# Mutating a nanobody against immunity protein Imm1

The target is immunity protein Imm1 from Pseudonocardiaceae, possibly a single domain of it.

Target sequence: MVALRAWYDPDNDDEPIIVGTTADVDTFLDRLQADRAAMQVPPLMQLSRRDAEGWAVLHIGVNTDRGVLAHTDATGSFVTTNGTATDQPLTYDYMGHVREVPGNAEVPLDDVRRAVHEFVITNGARPTSVEWQPDEV

Starting nanobody, numbered sequentially: DVQLQASGGGSVQAGGSLRLSCVASQNIPKTFLMGWYRQVPGSQRERVALIFYDDTFYAGSVEGRFTISRDNAKNSIYLQMNNLKPEDSAVYYCRADPFSRYWGQGTQVTVSS

All structures and binding effects here are computational predictions rather than laboratory measurements.

## 1. Phe32→Met and Leu50→Val

Predicted binding after Phe32→Met in CDR1 and Leu50→Val in CDR2 is stronger. Flexible Met32 packs on target Tyr94 and His97, as the ring did. Val50 rests on target Trp55, which leucine only grazed, and binder Lys30 gains a salt bridge to target Asp14. Either mutation could be responsible. This candidate becomes the parent, the best design so far, on which further mutations are made.

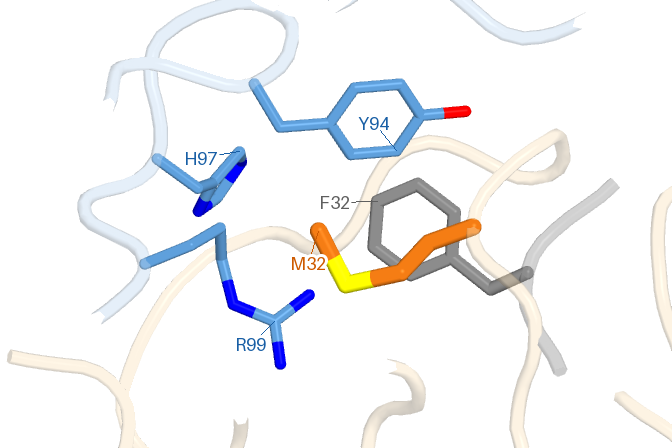
Phe32→Met near target Tyr94, His97 and Arg99, with the old side chain gray, the new one orange and target residues blue. Here and below, any dashes link polar atoms that lie close in one sampled model; only those that persist from model to model count as bonds in the text.

## 2. Asp55→Gln

Asp55→Gln in CDR2 leaves predicted binding about level with the parent, which stays. Neutral glutamine gives up salt bridges to target Arg5 and Arg50 but packs on target Arg50 and Trp55. Binder Asp54 now pairs with that arginine, perhaps compensating.

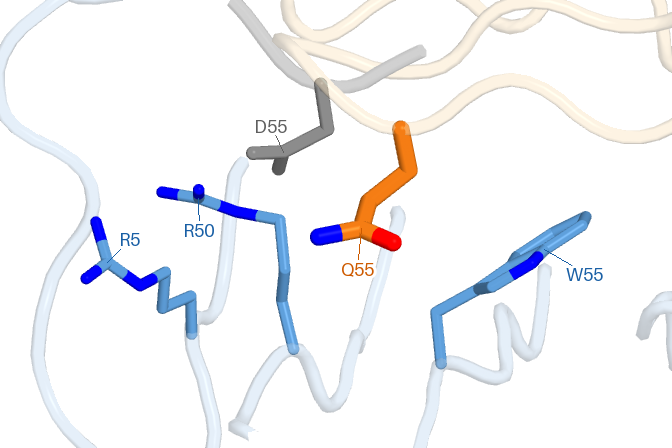
Asp55→Gln with target Arg5, Arg50 and Trp55.

## 3. Met32→Tyr

The predicted outcome of Met32→Tyr is a loss of binding, so Met32 stays. Tyrosine keeps target Tyr94 and His97 and also reaches target Arg99, but binder Pro98 and Phe99 lose packing on target Ala70 and Pro102, respectively. A rigid ring here may disturb how CDR3 sits.

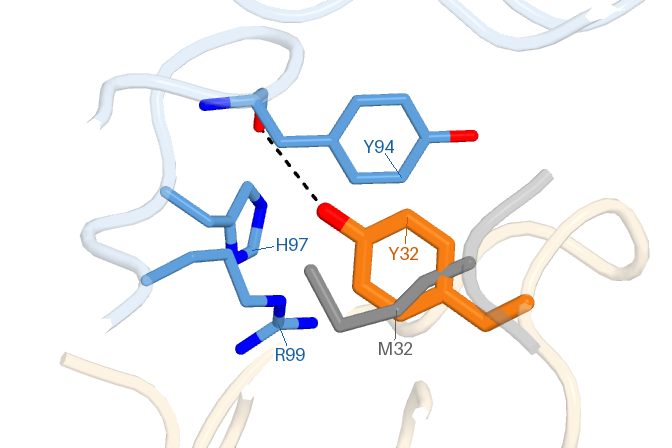
Met32→Tyr with target Tyr94, His97 and Arg99.

## 4. Thr31→Asn and Phe52→Trp

With Thr31→Asn in CDR1 and Phe52→Trp in CDR2, predicted affinity is similar to the parent's, and neither is kept. Asn31 adds a hydrogen bond to target Tyr94, while Trp52 extends the packing on target Ser48 and Val57 to Arg50 and Trp55. Possibly offsetting this, binder Lys30 loses its salt bridge and binder Val50 its packing.

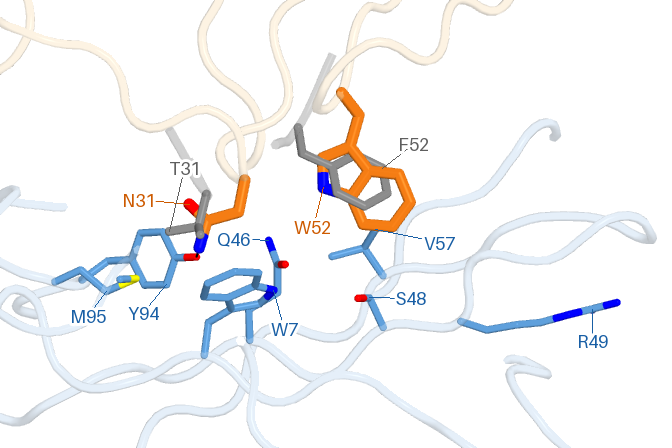
Thr31→Asn and Phe52→Trp with target Trp7, Gln46, Ser48, Val57 and Tyr94.

## 5. Arg95→His and Ser100→Trp

The predicted binding outlook for Arg95→His with Ser100→Trp, both in CDR3, is negative, and the parent stands. Shorter and mostly uncharged, His95 loses arginine's salt bridge to target Asp135. Trp100 offers little in return, only brushing target Val98 and Arg99, much as serine brushed the latter.

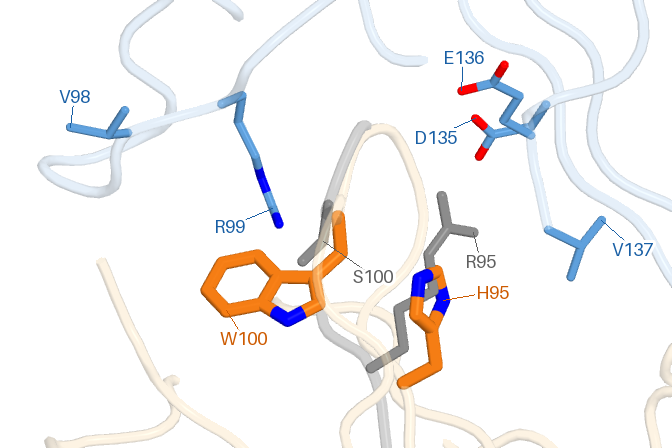
Arg95→His and Ser100→Trp with target Val98, Arg99 and Asp135.

## 6. Phe57→Ala

In the Phe57→Ala candidate, modelled recognition of the target improves, making it the new parent. This CDR2 position trades a ring on target Trp55 for a methyl group against target Ala74. Binder Asp55 picks up packing on target Trp55 and binder Gln44 hydrogen-bonds to target Glu136, though the Lys30 salt bridge goes. Removing bulk may let the nanobody settle more comfortably.

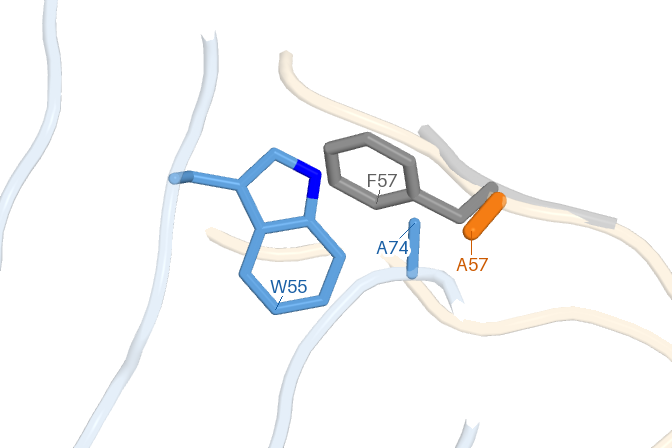
Phe57→Ala with target Trp55 and Ala74, the old binder laid onto the new pose.

## 7. Pro98→Glu and Arg101→Glu

Predicted binding after Pro98→Glu and Arg101→Glu in CDR3 is far weaker, and both are dropped. Glu98 hydrogen-bonds to target His59 and Thr72, but loses proline's packing on that histidine and its backbone hydrogen bond to target Arg99. Glu101 replaces a salt bridge to target Glu100 with neighboring like charges. Repulsion and lost loop rigidity could both contribute.

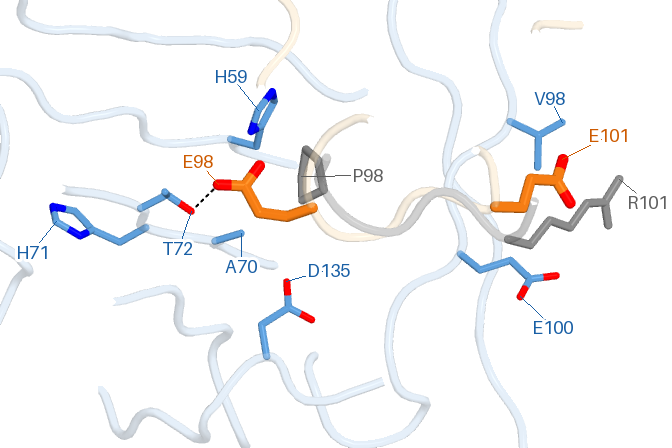
Pro98→Glu and Arg101→Glu with target His59, Ala70, Thr72 and Glu100.

## 8. Thr31→Trp

Thr31→Trp leaves predicted binding essentially flat, so Thr31 remains. Tryptophan preserves the packing on target Trp7 and the backbone hydrogen bond to target Gln46, and spreads onto target Asp13, Tyr94 and Met95. Losses elsewhere, including binder Arg95's salt bridge, may cancel the benefit of that larger footprint.

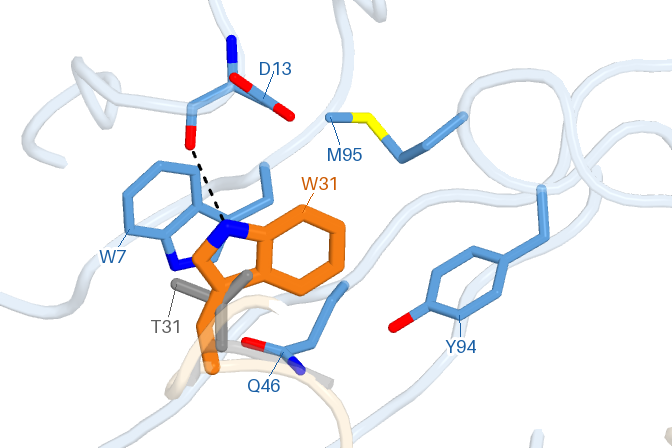
Thr31→Trp with target Trp7, Asp13, Gln46, Tyr94 and Met95.

## 9. Leu33→Ile and Asp55→Ser

The predicted outcome of Leu33→Ile in CDR1 with Asp55→Ser is no real change, and the parent is retained. Ile33 holds target Val57 and Thr72 but lets go of target Trp55. Ser55 still packs on that tryptophan, without the salt bridge to target Arg50. As with glutamine, the charge at binder position 55 seems dispensable.

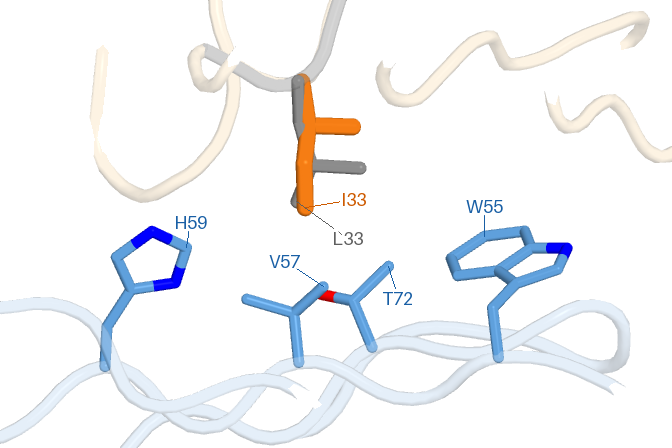
Leu33→Ile with target Trp55, Val57, His59 and Thr72.

## 10. Met32→Phe

With Met32→Phe, which restores the starting residue, predicted affinity is lower, so methionine stays. Phenylalanine touches target Tyr94 and His97, whereas this parent's methionine touches only the histidine, so the contacts do not explain the loss. Both aromatic replacements fare worse, suggesting that a slim, flexible chain fits better.

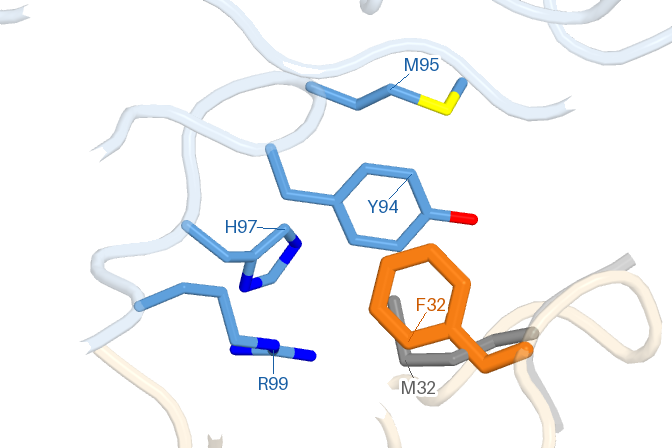
Met32→Phe with target Tyr94, Met95, His97 and Arg99.

## 11. Tyr53→Asp and Asp54→Met

The computed outlook for binding with Tyr53→Asp and Asp54→Met in CDR2 is unfavorable, and neither is adopted. Asp53 swaps aromatic packing on target Arg50 for a salt bridge. Met54 finds no stable partner, where aspartate lightly touched the same arginine. An exposed salt bridge may not repay the lost ring, though the two effects cannot be separated.

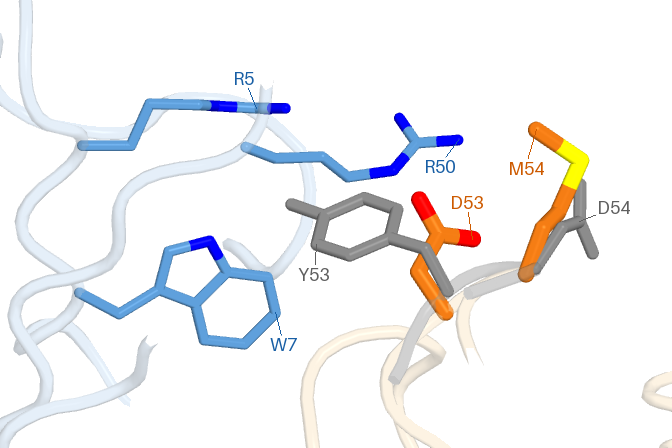
Tyr53→Asp and Asp54→Met with target Arg5, Trp7 and Arg50.

## 12. Asp97→Gly

In the Asp97→Gly candidate, predicted recognition roughly equals that of the parent, which is kept. Both residues merely skim the target at this CDR3 position. Binder Phe99 loses its backbone hydrogen bond to target Glu100 but gains packing on target Leu44, and binder Pro98 reaches target Tyr94, so the exchanges may balance.

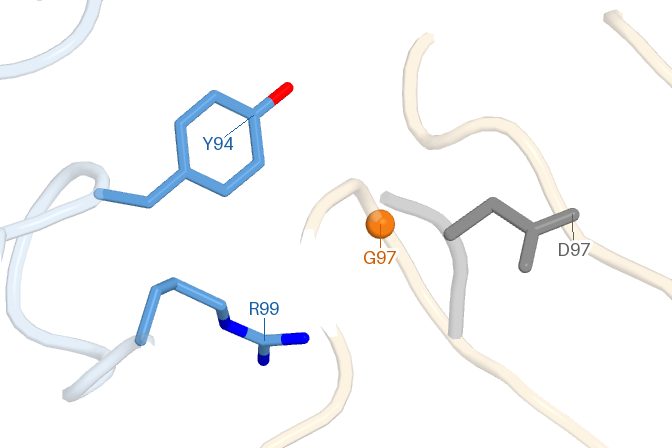
Asp97→Gly with target Tyr94 and Arg99.

## 13. Tyr53→Phe and Pro98→Thr

Binding after Tyr53→Phe and Pro98→Thr is predicted to be weaker, leaving the parent in place. Phe53 keeps target Arg50 and adds target Trp7. Thr98 retains the backbone hydrogen bond to target Arg99 but loses proline's packing on target His59 and Ala70, a plausible, though not isolated, cause.

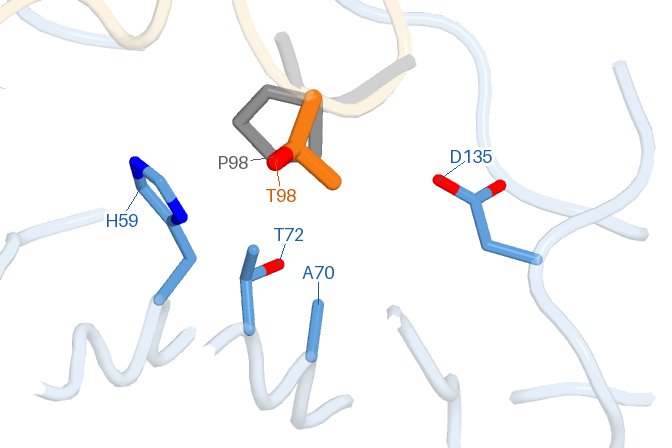
Pro98→Thr with target His59, Ala70 and Thr72.

## 14. Leu33→Ile and Pro98→Gly

Leu33→Ile with Pro98→Gly brings predicted binding down, and the pair is discarded. Ile33 again loses target Trp55. Gly98 has no side chain to cover target His59 and Ala70, and takes over binder Phe99's backbone hydrogen bond to target Glu100. Since Ile33 was tolerated alongside Ser55, suspicion falls on losing the rigid proline.

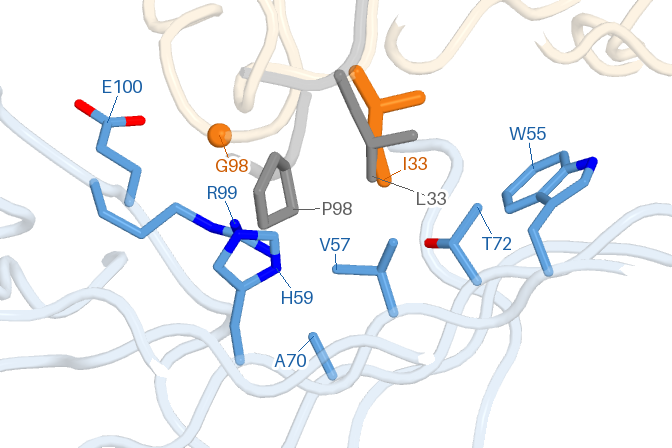
Leu33→Ile and Pro98→Gly with target Trp55, His59, Ala70 and Glu100.

## 15. Leu33→Ile and Phe99→Tyr

The expected outcome of Leu33→Ile with Phe99→Tyr in CDR3 is a loss of binding, so the parent holds. Ile33 behaves as before. Tyr99 still lies against target Arg99, Glu100 and Val101, but loses target Ala70, Val79 and Pro102, along with the backbone hydrogen bond. Its hydroxyl probably suits this nonpolar pocket poorly.

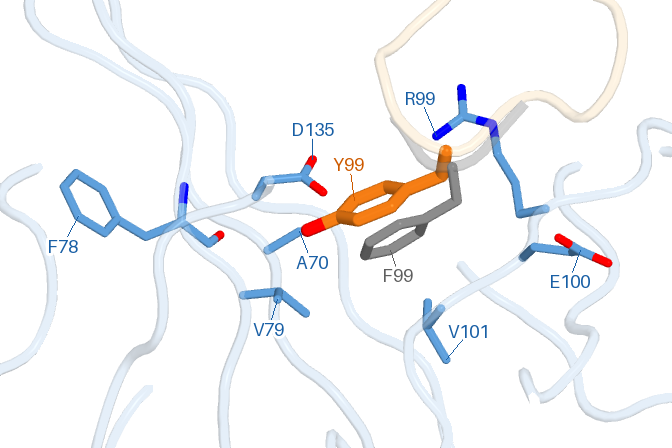
Phe99→Tyr with target Ala70, Val79, Arg99, Glu100 and Val101.

## 16. Leu33→Pro and Tyr53→Phe

With Leu33→Pro and Tyr53→Phe, predicted affinity is lower, and the parent is unchanged. Pro33 keeps target Thr72 but loses target Trp55 and Val57, while Phe53 again adds target Trp7. Proline's short reach and constrained backbone may be the problem, although Phe53, present in both weaker pairs that contain it, cannot be cleared.

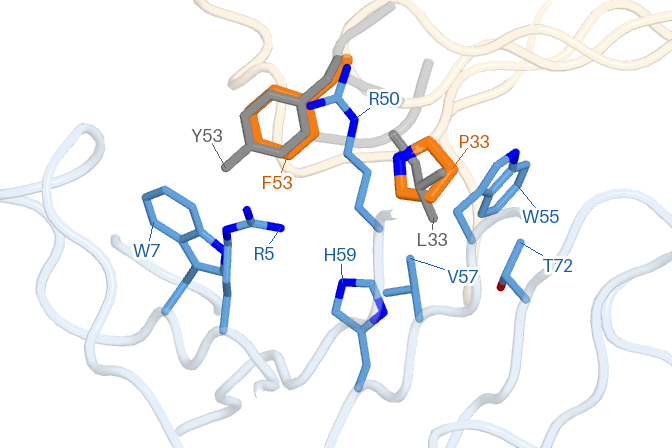
Leu33→Pro and Tyr53→Phe with target Trp7, Arg50, Trp55, Val57 and Thr72.

## 17. Val50→Leu and Phe52→Trp

The predicted binding outlook for Val50→Leu with Phe52→Trp is positive, and both are kept. Leu50, like valine, packs on target Trp55. Trp52 gives up target Gln46 and Arg50, keeps target Trp55 and Val57, and hydrogen-bonds to target Ser48, which phenylalanine's ring cannot do. CDR1 also gains contacts with target Met95 and His97. Trp52 brought no gain alongside Asn31 in an earlier parent, so context may matter.

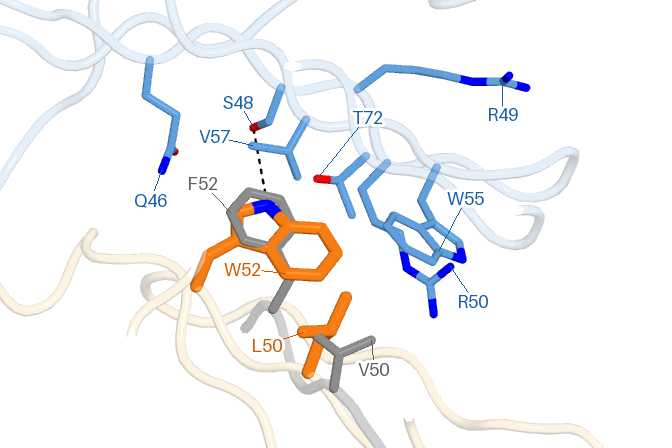
Val50→Leu and Phe52→Trp with target Gln46, Ser48, Arg50, Trp55 and Val57.

## What the predictions favor against Imm1

Candidate 17 is the best overall, with a confidently modelled interface and far stronger predicted binding than the start. Its net mutations are Phe32→Met, Phe52→Trp and Phe57→Ala.

Final sequence: DVQLQASGGGSVQAGGSLRLSCVASQNIPKTMLMGWYRQVPGSQRERVALIWYDDTAYAGSVEGRFTISRDNAKNSIYLQMNNLKPEDSAVYYCRADPFSRYWGQGTQVTVSS

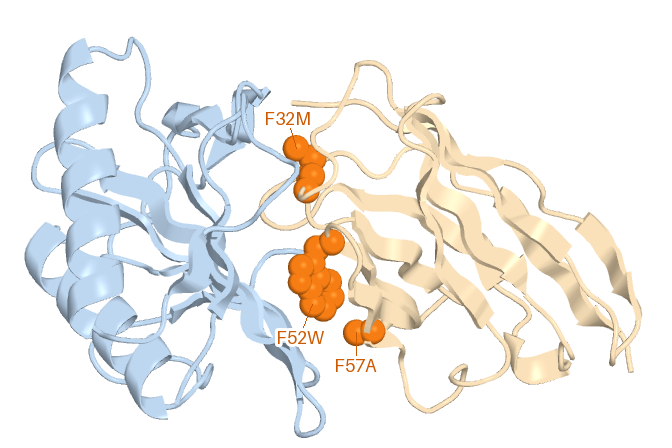
The final complex, with the target pale blue, the binder pale orange and side chains that differ from the start as orange spheres.

In CDR3, the predictions favor rigid Pro98 against target His59 and Ala70, and nonpolar Phe99 among target Ala70, Val79, Val101 and Pro102. Every candidate replacing either fares worse, though each carries a second mutation. Positive binder Arg95 complements target Asp135.

In CDR1, they favor flexible Met32 beside target Tyr94 and His97, and a branched aliphatic residue such as Leu33 on target Val57 and Thr72. In CDR2, they favor Leu50 together with Trp52 around target Trp55, small Ala57, and retaining Tyr53. Binder positions 31, 55 and 97 appear tolerant.

The predictions argue against aromatic rings at binder position 32, phenylalanine at 57 and, less directly, proline at 33, a hydroxyl at 99 and negative charge facing target Glu100.